Designing a minibinder against a Microbacteriaceae phage tail protein

The target is a phage tail protein from Microbacteriaceae, possibly a single domain of it: MSGRISLLVSRDMRVLVEAVRSLDPEVRKQLRAHTKQVAQPLWKDELAQHTGTRLQNRVLTDTARVSVTDMQITLKTAQVGKVSSGAKASQLAGPAEFGMSPSKTVTQRSRRGRQYTRRMGNVFGPPRRKGYVFFPTVRAAIPRVASLWWQTAYRTIAETIEKAGN

The starting binder has 88 residues: MKKKKKKYRRLLKIFKLIIILAKLMDKVANNPKQKRLMKKLLKYIDRNFRKIKKAPNKEAKKIIREILRRMKPILEAMFDDKDIKFEE

Predicted complex (target, then binder):
């Protein structure tokens, strides 16, 4: 599995998204743009509140991104970026999120291409099945994302009505 | 004539979205005050449902504006989101 982590819109937000699809293209475009403009800083802020280590910040929080379509909001981390060792954020997302046994070793390549084995467990923290950052953040963020969507829909509808009156 | 017809169809689509949004707000309402406000809002929408279908575009727009005005404070009260304000 790649290091891409995404969330589809909840059931309640899916009903709003489907209702938006019945609007003309102008209203849909405005809703998408407004949603992304507000959702991106929200997503980063929510991740930061659940981030406990510098590694978690570099791999999961600094790489936070939001994608908005007519049908869904996708919350993403670790798709791009590298840590100071040169390792890709996508390669570290799994252990950064779920931890790793302290005694586990991994094979890595140096920047010159040589293979070596090193102990990695302490860097990531103990195994955590429910996750450290992304998944706890998603569970906490769903009400706020729903609030954002409904308020953005309200604002977009109000603006559309004022334009129609001119 | 084409401009009036296009505006009427757009207003009807907006009204359908408002009904869907109001029903979702009612589903999320989680205390007696919010439920009371939602009942009043839905009653107002129901009383004006037939008016919007038959009204001239100007009157239909007024009704929709009033529904939105009633929705705004309810939306602001429903989500415990201290760091984000609902802006008009």
């Amino acid at each position: 599995m790649s290091g891409r982590i995404s969330l589809l819109v909840s059931r309640d937000m899916r009903v709003l998204v489907e209702a938006v699809r019945s609007l003309d293209p102008e209203v849909r475009k405005q809703l998408r743009a407004h949603t992304k403009q507000v959702a991106q800083p929200l997503w980063k802020d929510e991740l930061a509140q659940h981030t406990g280590t510098r590694l978690q910040n570099r791999v999961l929080t600094d790489t936070a991104r939001v994608s908005v379509t007519d049908m869904q909001i996708t919350l993403k981390t670790a798709q791009v970026g590298k840590v100071s060792s040169g390792a890709k954020a996508s390669q570290l997302a799994g252990p950064a999120e779920f931890g790793m046994s302290p005694s586990k070793t991994v094979t890595q390549r140096s920047r010159r291409g040589r293979q070596y084995t090193r102990r990695m467990g302490n860097v990531f923290g103990p195994p955590r099945r429910k996750g450290y950052v992304f998944f706890p953040t998603v569970r906490a963020a769903i009400p706020r994302v729903a609030s954002l969507w409904w308020q953005t829909a309200y604002r977009t509808i109000a603006e559309t009505i004022e334009k129609a009156g001119n | 004539m084409k401009k009036k017809k296009k505006k009427y169809r757009r207003l009807l689509k907006i009204f359908k979205l408002i009904i869907i949004l109001a029903k979702l707000m009612d589903k999320v309402a989680n205390n007696p005050k919010q439920k009371r406000l939602m009942k009043k809002l839905l009653k107002y929408i129901d009383r004006n449902f037939r008016k919007i279908k038959k009204a001239p575009n100007k009157e239909a727009k007024k009704i929709i504006r009033e529904i939105l005005r009633r929705m705004k404070p309810i939306l602001e009260a429903m989500f415990d989101d201290k760091d984000i304000k609902f802006e008009e």

The site is mostly helical and hydrophobic. Binder helix 1 lies against target V15, L16, A19 and L23 and reaches W150, I157 and I161, while binder helix 3 follows the target from S147 past Y154 to G165. Target D12, R144 and E162 supply salt bridges. All structures and mutational effects here come from computer predictions, not measurements.

The first design changes the binder by I to M at position 14, L to A at 68 and F to Y at 86. I14 touches target T160 and I161, L68 rests on target Y154, I157 and A158, and F86 has no steady partner. These mutations seem to diminish predicted affinity. No reliable pose emerges; shrinking L68 may leave a hydrophobic gap, though its effect is not isolated.

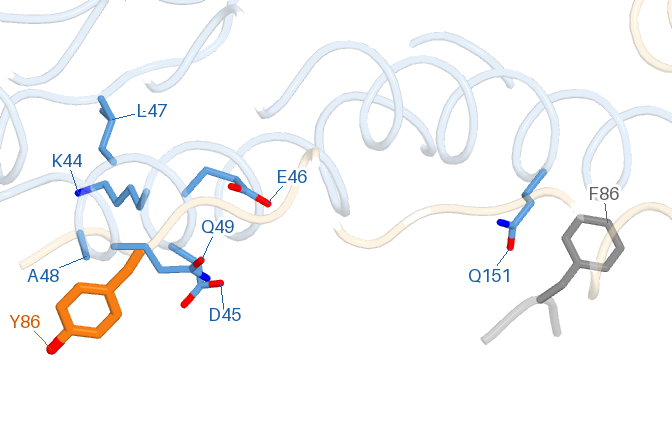
F to Y at binder position 86 near target D45 and Q151, with the old side chain gray, the new orange and target residues blue. These views use one predicted model apiece and draw its polar contacts as dashes; a bond that most other predictions lack is treated as absent in the text.

Again from the start, the next design has F to I at position 79, I to V at 84 and F to D at 86. Only F79 has steady contacts, with target S147 and W150. After these mutations, the predicted affinity is about the same, and they are not kept. I79 meets target S147 and Q151, and binder K82 picks up target R144, perhaps compensating for the lost ring.

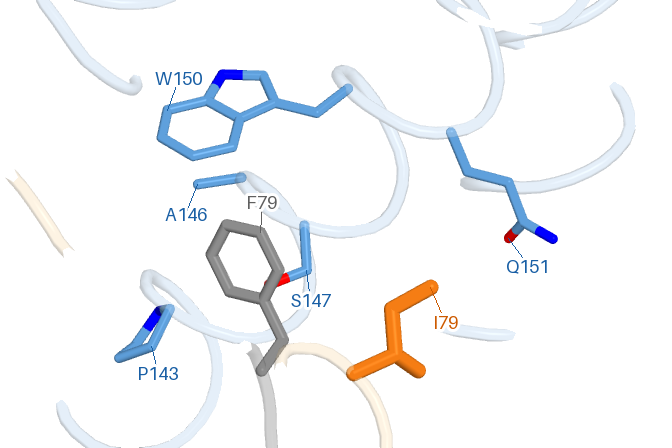
F to I at position 79, beside target S147, W150 and Q151.

Next come K to N at position 27, F to Q at 79 and F to I at 86, replacing the lysine paired with target D12 and the ring on target W150. Modelled binding roughly holds, and the start remains the running best. The pose shifts, N27 only grazes target D12, and Q79 and I86 have no steady partners, so neither old contact looks essential here.

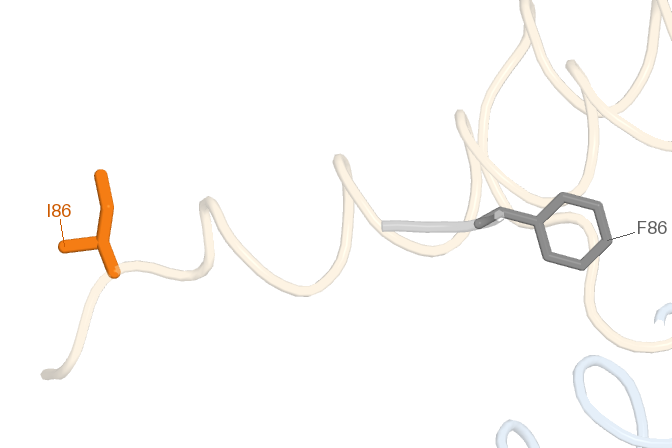
F to I at position 86, with no target residue close enough to draw.

Another design has K to Y at position 27, R to E at 65 and F to M at 79. The old residues contact target D12, E162 and the S147/W150 patch, respectively. The combination appears to weaken computed binding. The pose is uncertain, but I suspect repulsion between binder E65 and target E162, since the other two positions have tolerated change.

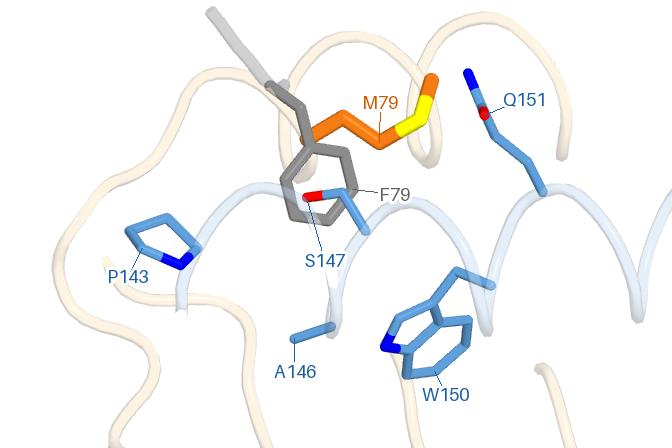
F to M at position 79, near target S147, W150 and Q151.

Now take L to R at position 24, M to Q at 71 and F to Y at 79. L24 sits on target V15, L16 and W150, M71 brushes target Y154, and F79 meets target S147 and W150. After these mutations, the expected affinity is lower. There is no dependable pose, but putting a charge into the hydrophobic patch around binder position 24 is plausibly costly.

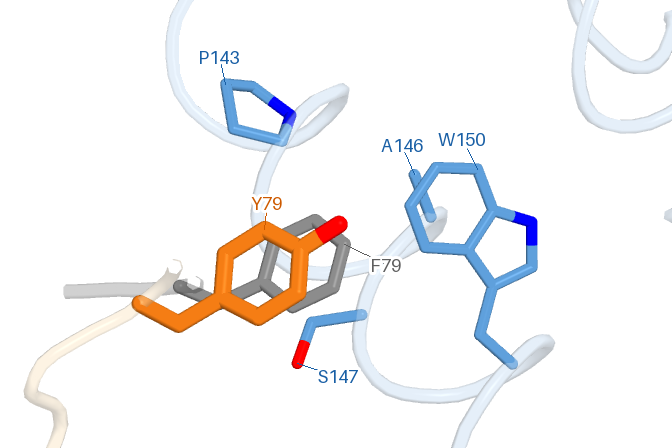
F to Y at position 79, alongside target S147 and W150.

The following design has I to R at position 20, K to V at 61 and F to L at 79. I20 touches target A19, K61 hydrogen-bonds to the backbone of target I161, and F79 leans on target W150. Predicted binding worsens. The binder cannot be placed reliably; the new charge at 20 or the missing amine at 61 could be responsible.

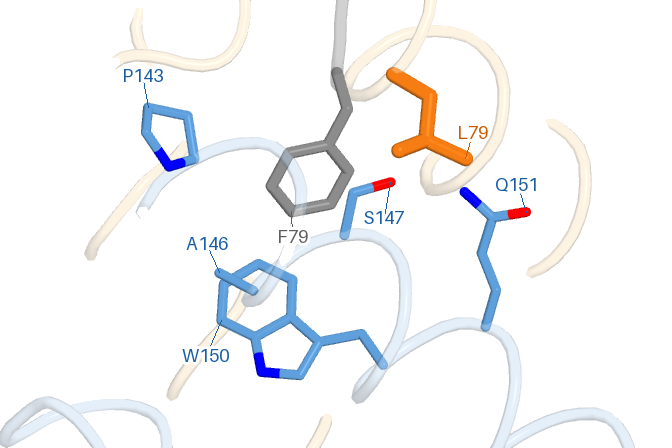
F to L at position 79, near target S147, W150 and Q151.

Still on the starting sequence, I to L at position 18 comes with F to L at 79 and E to L at 87. I18 contacts target I157, F79 contacts target S147 and W150, and E87 has no steady partner. These mutations seem to leave predicted affinity intact, and are not carried forward. L18 keeps its partner, L79 meets target S147 and Q151, and L87 skims target S10. Leucine at 79 thus looks an unlikely cause of the preceding loss.

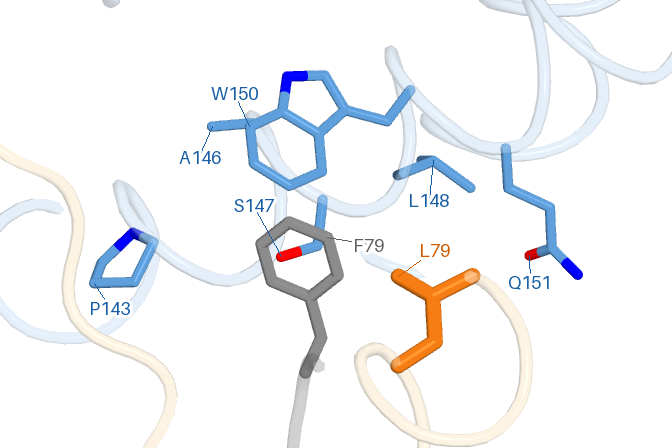
F to L at position 79, with target S147, L148, W150 and Q151.

The next design has L to F at position 21, N to E at 30 and L to M at 75. L21 touches target L16 and W150, L75 touches target Y154, and N30 makes no lasting contact. After these mutations, the predicted affinity is far higher, and this becomes the running best. F21 keeps both partners and adds target A153, Y154 and I157; M75 adds target Q151; E30 stays unengaged. Binder K61 also gains hydrogen bonds to the target backbone at E162 and A164. The ring probably fills the space between target helices better than leucine, though the credit cannot be apportioned.

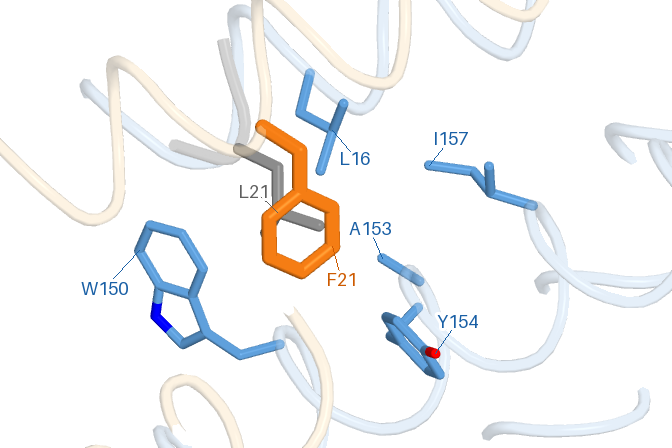
L to F at position 21, among target L16, W150, A153, Y154 and I157.

On that background come K to S at position 7, I to V at 18 and L to R at 24. K7 brushes target G165 and N166, I18 touches target I157 and I161, and L24 touches target D12, L16 and W150. Modelled binding worsens sharply. S7 hydrogen-bonds to the backbone of target G165, but the pose shifts: V18 disengages, R24 touches only target V15, and binder F21 loses target A153 and Y154. Disrupted hydrophobic packing along helix 1 is the likely reason.

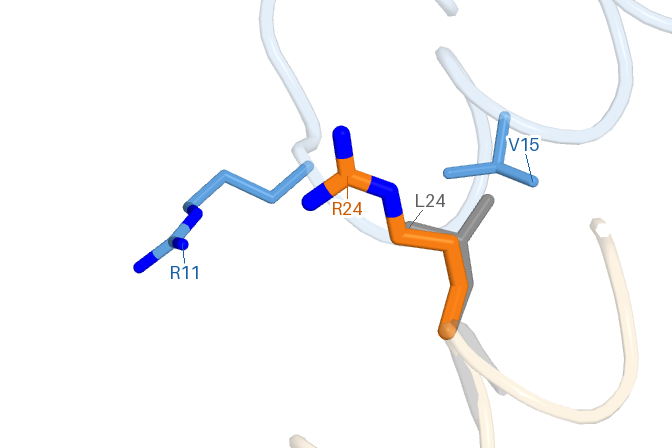
L to R at position 24, near target R11 and V15.

Another design combines I to R at position 20, F to L at 79 and D to K at 80. I20 now lies on target L16, F79 on target S147 and W150, and D80 grazes target Q151. This set seems to diminish predicted affinity greatly. No trustworthy pose results. Both designs carrying R20 have lost ground, which suggests that arginine suits this nonpolar surface poorly.

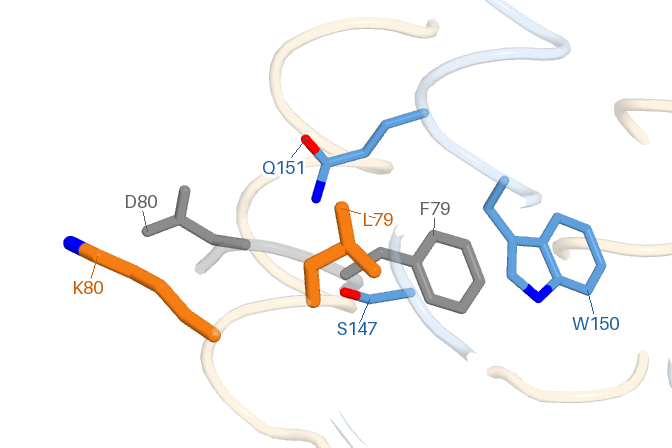
F to L at position 79 and D to K at 80, beside target S147, W150 and Q151.

Next are F to Y at position 21, D to E at 80 and I to L at 84. F21 sits in the pocket around target W150, D80 grazes target Q151, and I84 now touches target L42. After these mutations, the computed affinity is higher, and all three join the running best. Y21 keeps most of the ring's contacts and hydrogen-bonds to the backbone of target W150, while E80 remains peripheral. L84 settles on target V38, S147 and L148, and binder F86 gains target T152. The hydrogen bond, the better-seated tail, or both may explain the gain.

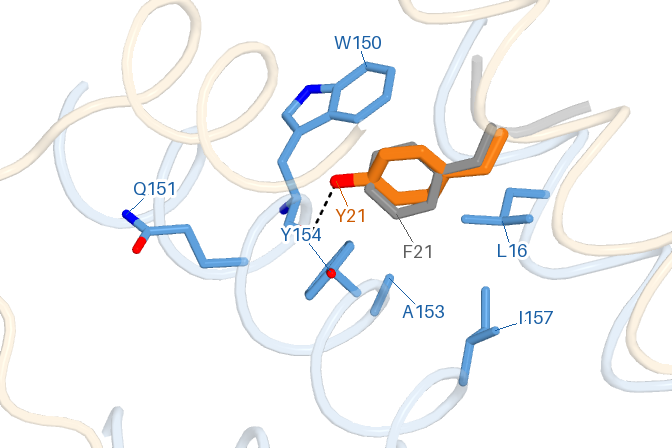
F to Y at position 21, among target L16, W150, A153 and Y154.

From there, a design takes I to L at position 20, L to A at 84 and F to M at 86. I20 touches target L16, L84 touches target V38, S147 and L148, and F86 touches target V38, Q151, T152 and R155. Predicted binding becomes much worse. L20 moves to target V15, and neither A84 nor M86 holds a steady contact, suggesting that the bulky tail residues have become an anchor.

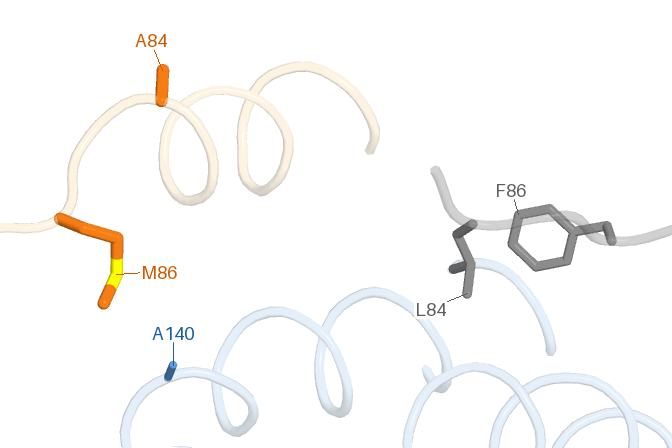
L to A at position 84 and F to M at 86, with target A140.

Consider now L to A at position 24, L to F at 68 and K to R at 72. L24 spans target D12, V15, L16 and W150, while L68 and K72 share target Y154. These mutations appear to cut modelled affinity severely. F68 and R72 keep their partners, but A24 retains only target W150, and binder K13 replaces R10 in a salt bridge to target D24. Alanine probably underfills its patch, although the larger F68 could also disturb the fit.

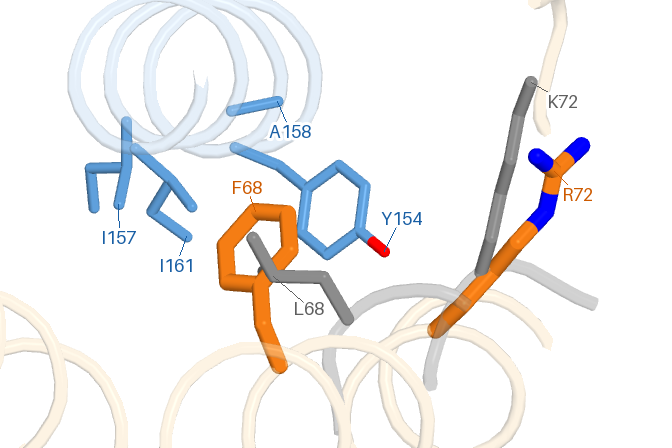
L to F at position 68 and K to R at 72, against target Y154, I157, A158 and I161.

Another design has L to Y at position 68, F to Y at 79 and D to A at 83. L68 lies on target Y154, A158 and I161, F79 on target W150, and D83 brushes target R144. After these mutations, the expected affinity is far lower. With no reliable pose, contacts cannot explain this, though tyrosine may be too large or polar at 68.

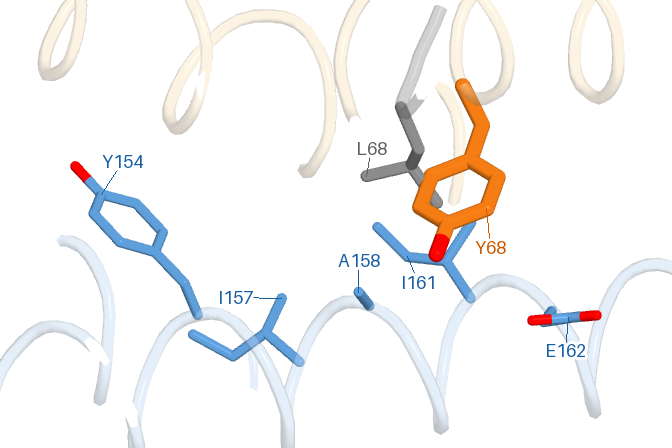
L to Y at position 68, near target Y154, A158 and I161.

Then come L to H at position 24, R to K at 69 and K to V at 72. L24 covers the patch around target L16 and W150; K72 rests on target Y154, which R69 only grazes. Computed binding worsens greatly. The pose is unresolved, but polar histidine plausibly substitutes poorly for leucine.

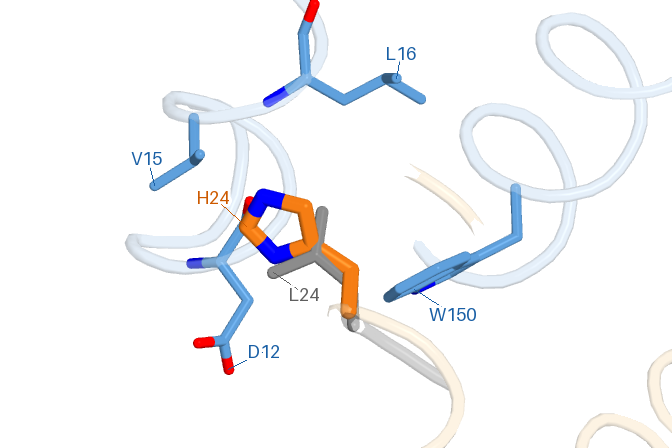
L to H at position 24, among target D12, V15, L16 and W150.

The best design overall carries Y21, E30, M75, E80 and L84. It has a confidently modelled interface and is predicted to bind far better than the start: MKKKKKKYRRLLKIFKLIIIYAKLMDKVAENPKQKRLMKKLLKYIDRNFRKIKKAPNKEAKKIIREILRRMKPIMEAMFEDKDLKFEE

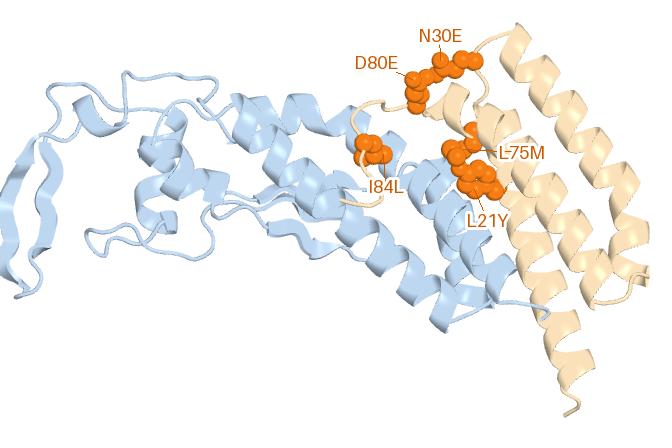
The final complex, target pale blue and binder pale orange, with side chains that differ from the start as orange spheres.

The predictions favor a hydrophobic face on binder helix 1, built from I14, L17, I18, I20 and L24, with an aromatic ring at 21 between target L16, W150 and Y154. Tyrosine there also offers a hydrogen bond to the target backbone. On helix 3 they favor L68 and M75 against target Y154, with basic K61 and R65 near target E162. In the tail, they favor bulky nonpolar residues at 84 and 86 against target V38 and the helix bearing L148 and T152.

Binder positions 27 and 79 look more forgiving, at least in the starting background. The predictions argue against arginine at 20, a charged, polar or tiny residue at 24, an acid at 65, alanine or an aromatic at 68, and trimming the tail once it is seated. Because every mutation came with others, each of these preferences remains an inference.